Client: The target is an ArsR/SmtB family transcription factor from the Bacillus cereus group: MKGKEKKMNTKGSNIKVAIEDLEMIRTLSHPVRMQIAVELTLHTEYHVADLMGILDLPQADVSTALKYLRGKNIVAFRQEGQRRYYRLNNEKIRKIVEILI

My starting design is a 76-residue minibinder: MRERLEARLAEAQRAVERLEAAGPKTRRGRNLLIGARLLAVVNLIALELGEFDPEAEEFAREFEKMVEEYERKQRQ

Structure prediction before any mutation:
Amino acid sequence: MKGKEKKMNTKGSNIKVAIEDLEMIRTLSHPVRMQIAVELTLHTEYHVADLMGILDLPQADVSTALKYLRGKNIVAFRQEGQRRYYRLNNEKIRKIVEILI
Amino acid sequence: MRERLEARLAEAQRAVERLEAAGPKTRRGRNLLIGARLLAVVNLIALELGEFDPEAEEFAREFEKMVEEYERKQRQ
């Protein structure tokens, strides 16, 4: 079922944007979330400790961002023992990041 | 409202310029540059759509801190 679209009446333009895409844009405005998405596009998967080292951030910041991204289905993980290995689960974001390399 | 969105876009564009001028050599620097480009695109889209996020200034400040920390480490 296609979701709702938001019709934006920007000056001289009649652009329609799916609500899902608006949520993606708002999500990527957050720098920790955004940087995680970039890293997961450019590398198959990471554990939380990997991202902490790469981003130079405390575990709380990385875990909170991953929980948010997981709740939006932007990332997914596989369990290996006591560790979760996260991967990007959003093809639009992957394509956007790849264009910006 | 529009002025604030334009300012955030300009801030992201300046971050792109700073990082491109630095010529980042590490994975962190290169991925930070990609992130700055993405933030500029996101802010541009938000501006065109008139989408207003009251917390966006704090997000921009957090990203600026990341760029400043990277730049500081490169000078060491």

How does it sit?

Consultant: Every structure and effect on binding here is a computational prediction, not a measurement. The binder's second helix lays I34, L38, V42 and I45 along a hydrophobic target surface that includes I25, L28, M34, V38 and L100. Its third helix gathers F59, E62, F63 and M66 around target P31.

Client: Binder L49 packs against target M8 and V17, and E62 against target P31. What does L49F+E62A do to binding?

Consultant: It is predicted to become much weaker, with no reliable docking. Phenylalanine may crowd the leucine's site, or alanine may leave P31 less covered.

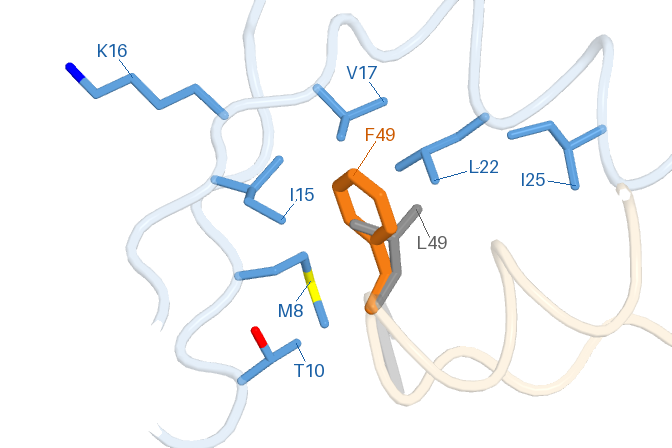
L49F near target M8 and V17, with the old side chain gray, the new one orange and target residues blue. Each close-up shows one of several predicted models, with close polar atoms joined by dashes; the text counts only contacts that most of the models share.

Client: Binder I34 rests on target V38 and I101, while E48 grazes target T10. Does I34Y+E48N improve, impair or maintain binding?

Consultant: It likely impairs it severely. No convincing complex emerges. Tyrosine may be too large and polar for that aliphatic patch, though E48N could contribute.

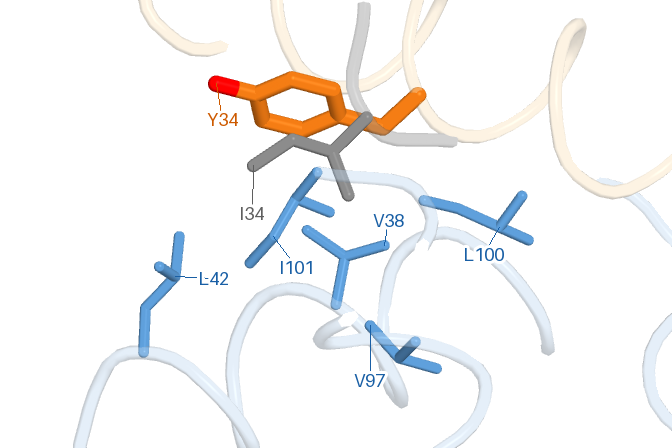
I34Y near target V38, L100 and I101.

Client: Binder R28 hydrogen-bonds to target Q35 and packs on L55; binder L39 brushes target L28, S29 and M34. Is R28E+L39N a stronger or weaker candidate?

Consultant: Far weaker, the prediction suggests, and its placement is uncertain. Glutamate cannot donate arginine's hydrogen bond, and asparagine puts a polar group beside a greasy surface. Either could matter.

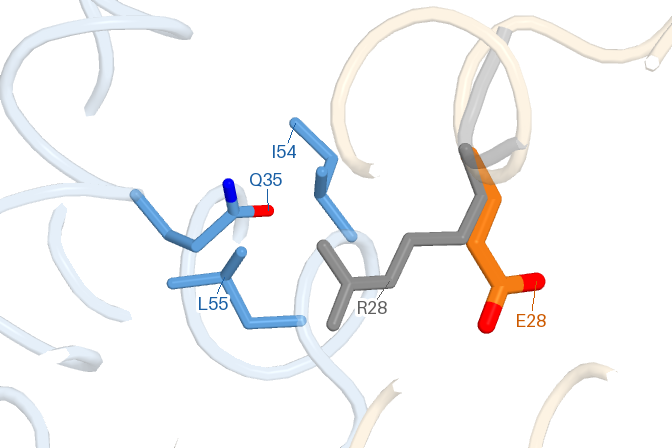
R28E near target Q35, I54 and L55.

Client: Binder R37 packs on target L100 and hydrogen-bonds to its backbone, while E51 forms salt bridges with target K6 and R26. Could R37Y+E51D give a tighter hold?

Consultant: No, a much looser one is predicted, without a dependable pose. Tyrosine may not reproduce the backbone bond, and the shorter aspartate may miss its partners.

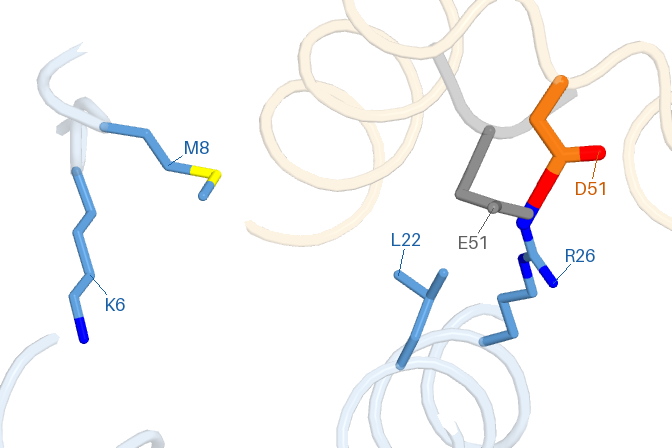
E51D near target K6 and R26.

Client: Binder A40 has no steady contact, and V41 only skims target L100. What follows from A40R+V41L?

Consultant: Predicted binding becomes stronger, making this the best design so far. R40 stays unengaged and L41 just reaches target I25, but the binder shifts. Its R30 gains a salt bridge to target E39, while its R28 loses the bond to target Q35. The benefit may come from that reseating, and both mutations carry forward.

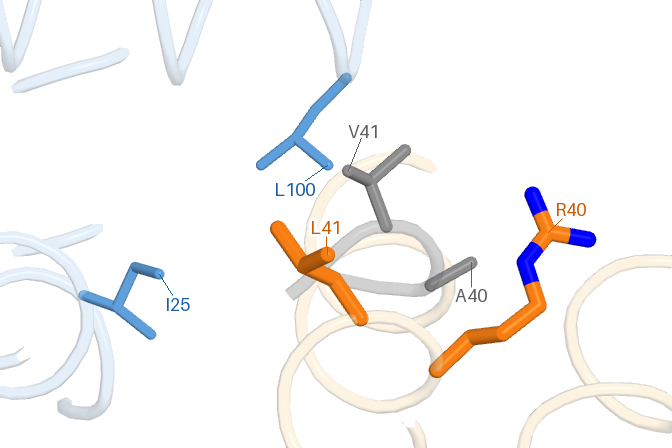
A40R+V41L near target I25 and L100.

Client: On that design, binder F59 covers target S29, H30 and P31, and E62 also meets P31. How would you estimate F59Q+E62V?

Consultant: It likely maintains binding, so neither mutation is kept. Q59 still meets target H30 and P31, while V62 has no steady contact. The binder moves, trading its R30 salt bridge for hydrogen bonds to target Y46 and Q35. Apparently position 59 need not be aromatic.

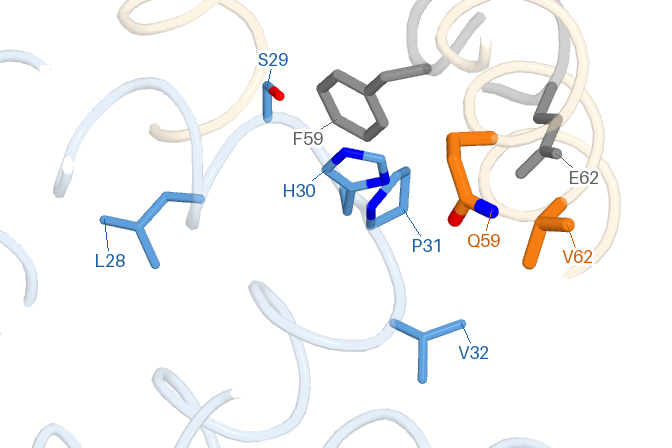
F59Q+E62V near target S29, H30 and P31.

Client: Binder N31 touches target Q35 and hydrogen-bonds to target E39. Would N31Y be a stronger or weaker candidate?

Consultant: Neither; it looks equivalent in the prediction, so asparagine stays. Tyrosine retains both contacts and adds target V38 and L55. However, binder R30 loses its salt bridge to target E39, perhaps cancelling the gain.

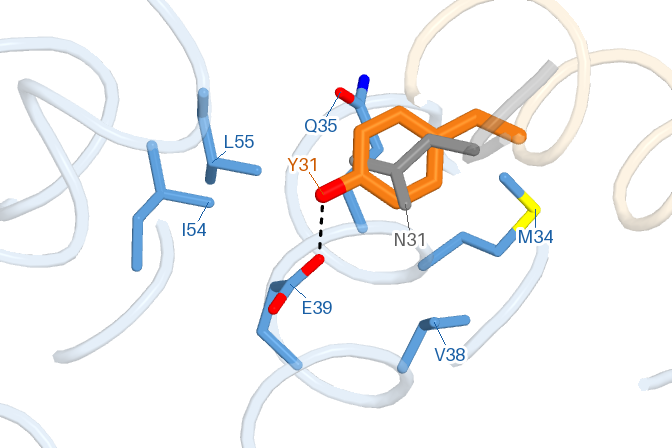
N31Y near target Q35, V38, E39 and L55.

Client: Binder R37 now bonds to the backbone of target L100 and I101, and E48 packs on target M8. Could R37K+E48D tighten the hold?

Consultant: No, the predicted hold is far looser. D48 still meets M8, and K37 packs on L100 but loses the backbone bonds. That points toward arginine's broad hydrogen-bonding head, although the mutations are not separated.

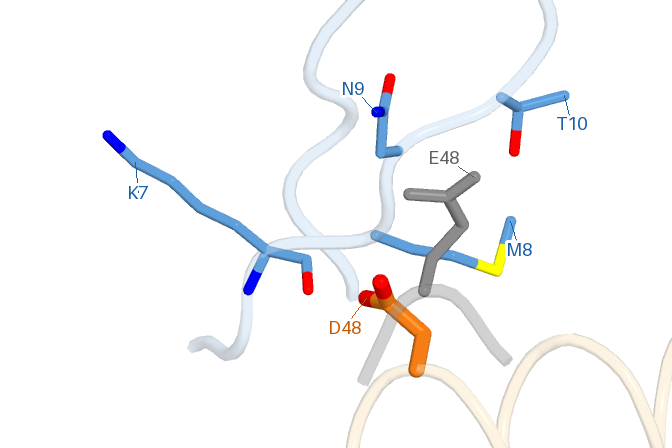
E48D near target M8 and T10.

Client: Back at binder F59 and E62, around target P31, what consequence does F59M+E62S have?

Consultant: Binding is expected to weaken. M59 retains target S29, H30 and P31, while S62 hardly reaches P31. Since position 62 also lost contact in the neutral F59Q+E62V mutant, the contacts offer no clear explanation.

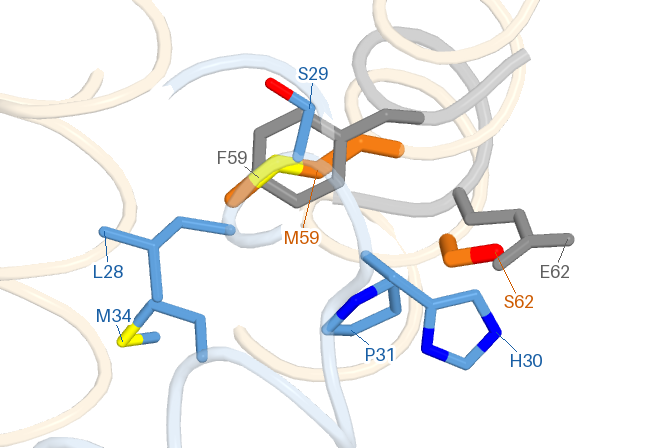
F59M+E62S near target S29, H30 and P31.

Client: Binder L49 now lies against target K6 and L22, with R37 still bonded to the target's C-terminal backbone. What is your estimate for R37Y+L49W?

Consultant: It likely impairs binding greatly, leaving no trustworthy pose. Both mutants with tyrosine at 37 fare badly, as do both with an aromatic at 49, so either is suspect.

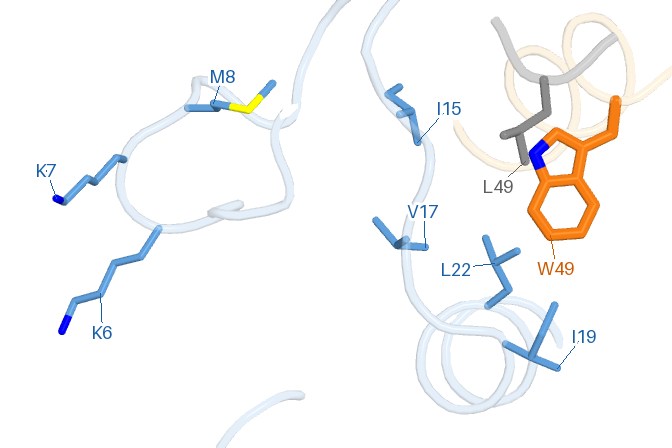
L49W near target K6, M8, V17 and L22.

Client: Binder L38 packs on target L28 and L100, beside R37 and its backbone bonds. Is R37L+L38I a stronger or weaker candidate?

Consultant: Much weaker by prediction, and it finds no settled position. Leucine's side chain cannot hydrogen-bond, and isoleucine may fit differently.

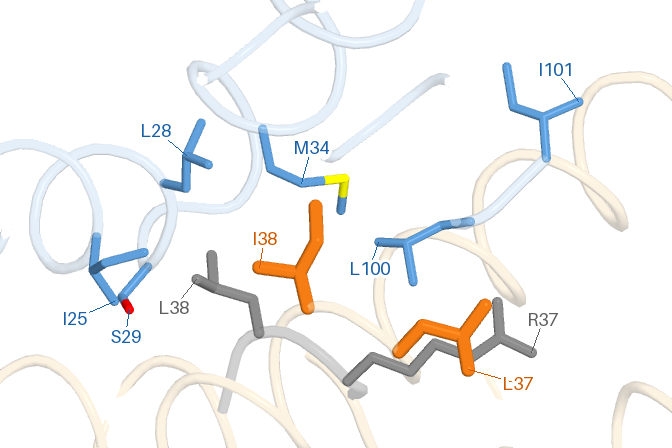
R37L+L38I near target L28, L100 and I101.

Client: Could L38I alone, at that same contact with target L28 and L100, give a tighter hold?

Consultant: No, the modelled hold is looser, though less drastically. I38 keeps both contacts and adds target M34, so its branching near the backbone may suit the site or the helix less well. The comparison suggests R37L adds harm of its own.

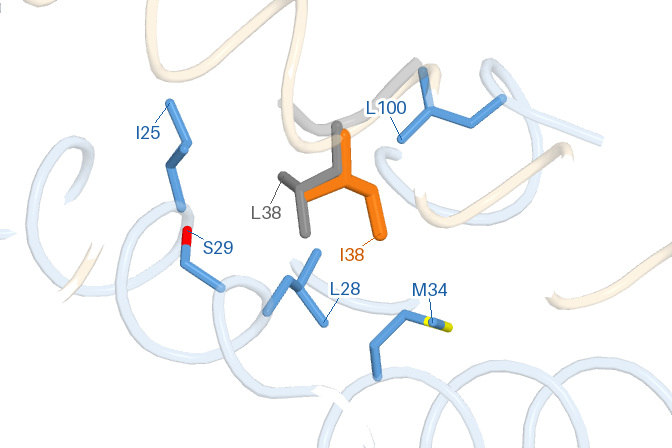
L38I near target L28, M34 and L100.

Client: Binder R27 forms a salt bridge with target E39 and packs on I54, while F59 covers target S29 through P31. What does R27G+F59W do?

Consultant: Predicted binding becomes far weaker. G27 makes no steady contact, W59 misses S29, and the binder shifts, with its R37 losing the bond to target I101. Glycine may also loosen the helix, but either mutation could be responsible.

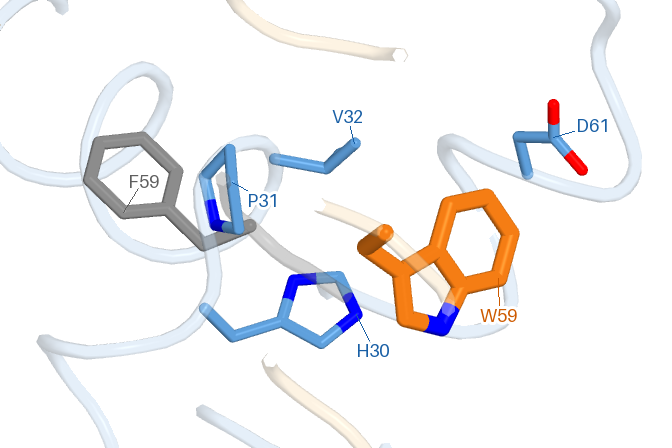
F59W near target H30, P31 and V32.

Client: Binder I34 sits against target V38, L100 and I101, and E48 against target M8. Does I34K+E48A improve, impair or maintain binding?

Consultant: It likely impairs it badly, with no credible docking. Burying lysine's charge in a hydrophobic patch would be costly, though E48A may share the blame.

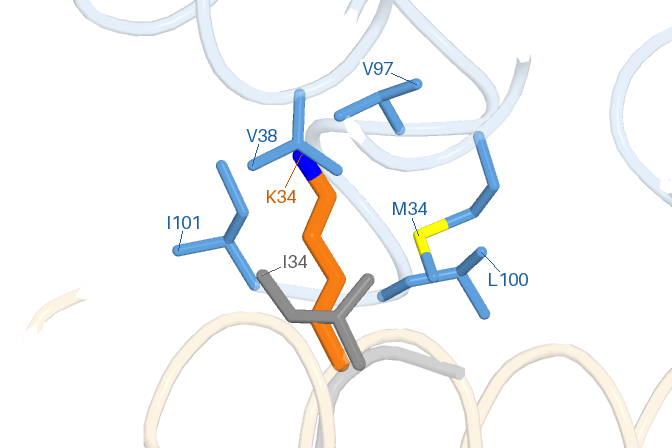
I34K near target V38, L100 and I101.

Client: Binder L39 currently has no steady target contact. Would L39F be a stronger or weaker candidate?

Consultant: Stronger, according to the prediction, and it joins A40R+V41L in the best design so far. F39 only brushes target S29 and M34, but the pose shifts. Binder L38 gains target M34 and binder V42 gains target I25, while binder R27 lets go of target E39 and I54. The ring may help seat the helix on the hydrophobic surface.

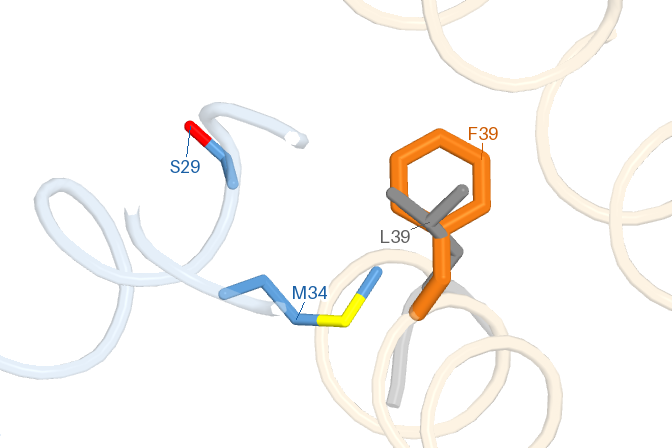
L39F near target S29 and M34.

Client: In this design, binder R28 grazes target I54 and L55, and I45 packs on target I25. Could R28Q+I45S tighten the hold?

Consultant: No, a far looser hold is expected. Q28 has no steady contact, and S45 only skims target V17 and L22. The binder moves, and its L49 leaves target M8. Trimming side chains near both ends of the helix may unsettle it, but neither mutation is isolated.

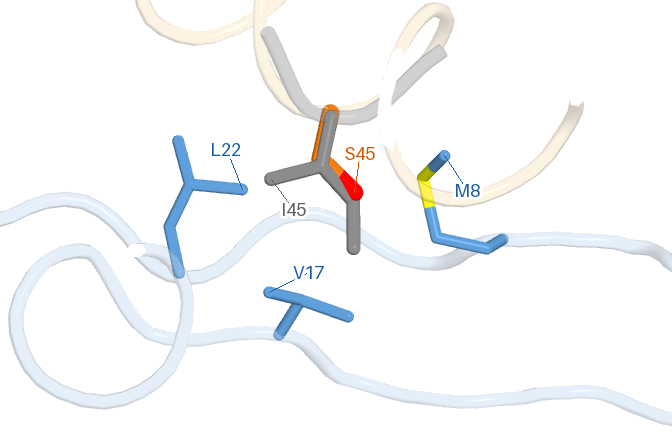
I45S near target M8, V17 and L22.

Client: Binder E11 has no steady contact, and L38 now packs on target L28, M34 and L100. What is the effect of E11A+L38F?

Consultant: Computed binding becomes much weaker. A11 remains unengaged. F38 adds target I25 and I96, but binder M66 loses target V32 and Q35. The ring may wedge the third helix away, although E11A could affect the binder's fold.

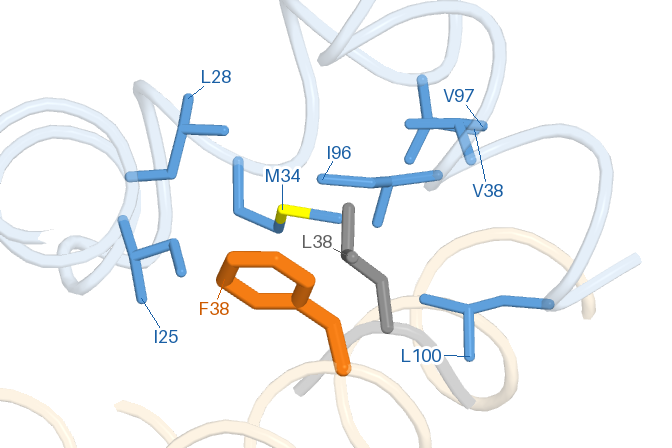
L38F near target I25, L28, M34, I96 and L100.

Client: Binder F63 packs on target P31 and M34, and K73 forms a salt bridge with target D56. How do you estimate F63L+K73R?

Consultant: It likely impairs binding sharply. L63 scarcely reaches either partner, and R73 loses the salt bridge despite keeping its charge. Both losses plausibly loosen the third helix's grip.

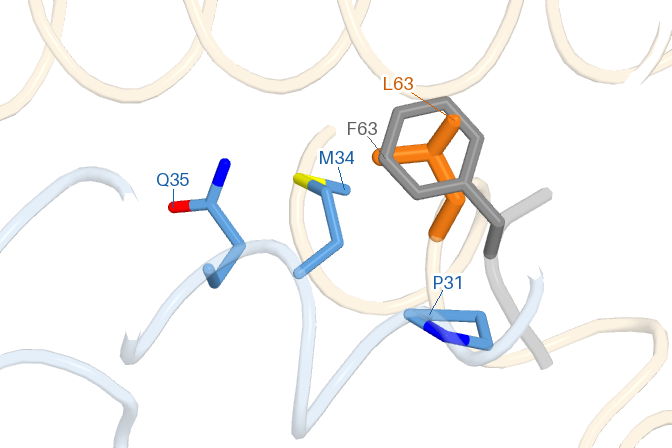
F63L near target P31, M34 and Q35.

Client: Binder I45 packs on target I25, and F59 on target S29, H30 and P31. Is I45S+F59N a stronger or weaker candidate?

Consultant: Stronger, the prediction indicates, so both mutations are kept. S45 still meets I25, and N59 hydrogen-bonds to the side chain and backbone of S29. Binder F52 and D53 engage target R26, and binder E48 gains a salt bridge to target K11. The small amide may let the neighbouring loop settle closer. Serine at 45 is evidently tolerable here, so its earlier showing may reflect R28Q or that pairing.

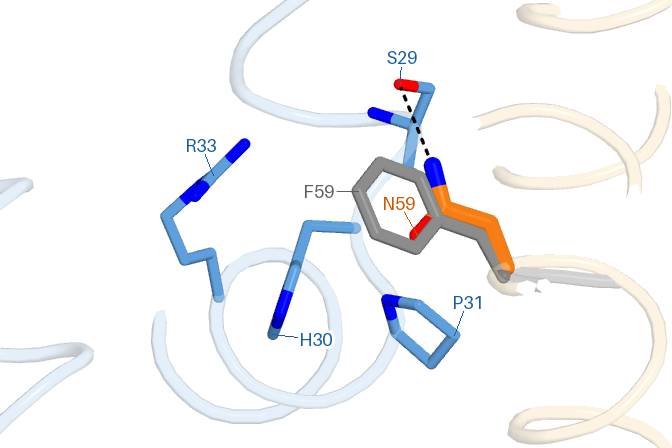
F59N near target S29, H30 and P31.

Client: Which design comes out best overall?

Consultant: The one carrying L39F+A40R+V41L+I45S+F59N, with a confidently modelled interface and far better predicted binding than the start: MRERLEARLAEAQRAVERLEAAGPKTRRGRNLLIGARLFRLVNLSALELGEFDPEAEENAREFEKMVEEYERKQRQ

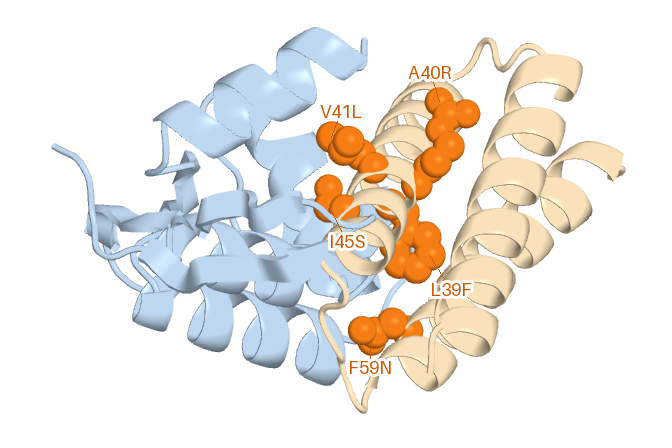
The final complex, with the target pale blue, the binder pale orange and side chains that differ from the start as orange spheres.

Client: What does this target want from a binder?

Consultant: The predictions favor a closely fitted hydrophobic core. That means leucine at binder position 38 against target L28, M34 and L100, phenylalanine beside it at 39, and aliphatic I34, V42 and L49 along the same helix. On the third helix, binder F63 and M66 cover target P31.

Around that core, they favor polar groups with the right reach: binder R37 for the backbone of target L100, N59 for target S29, R28 for target Q35, K73 for target D56, and acidic residues facing target K11 and R26. Binder position 31 accepts asparagine or tyrosine.

They argue against isoleucine at binder 38 and, less firmly because the mutations come in pairs, against replacing R37, aromatics at 34, 38 or 49, and charge at 34. Touching more of the target does not by itself improve predicted binding; how the whole binder seats appears to matter more.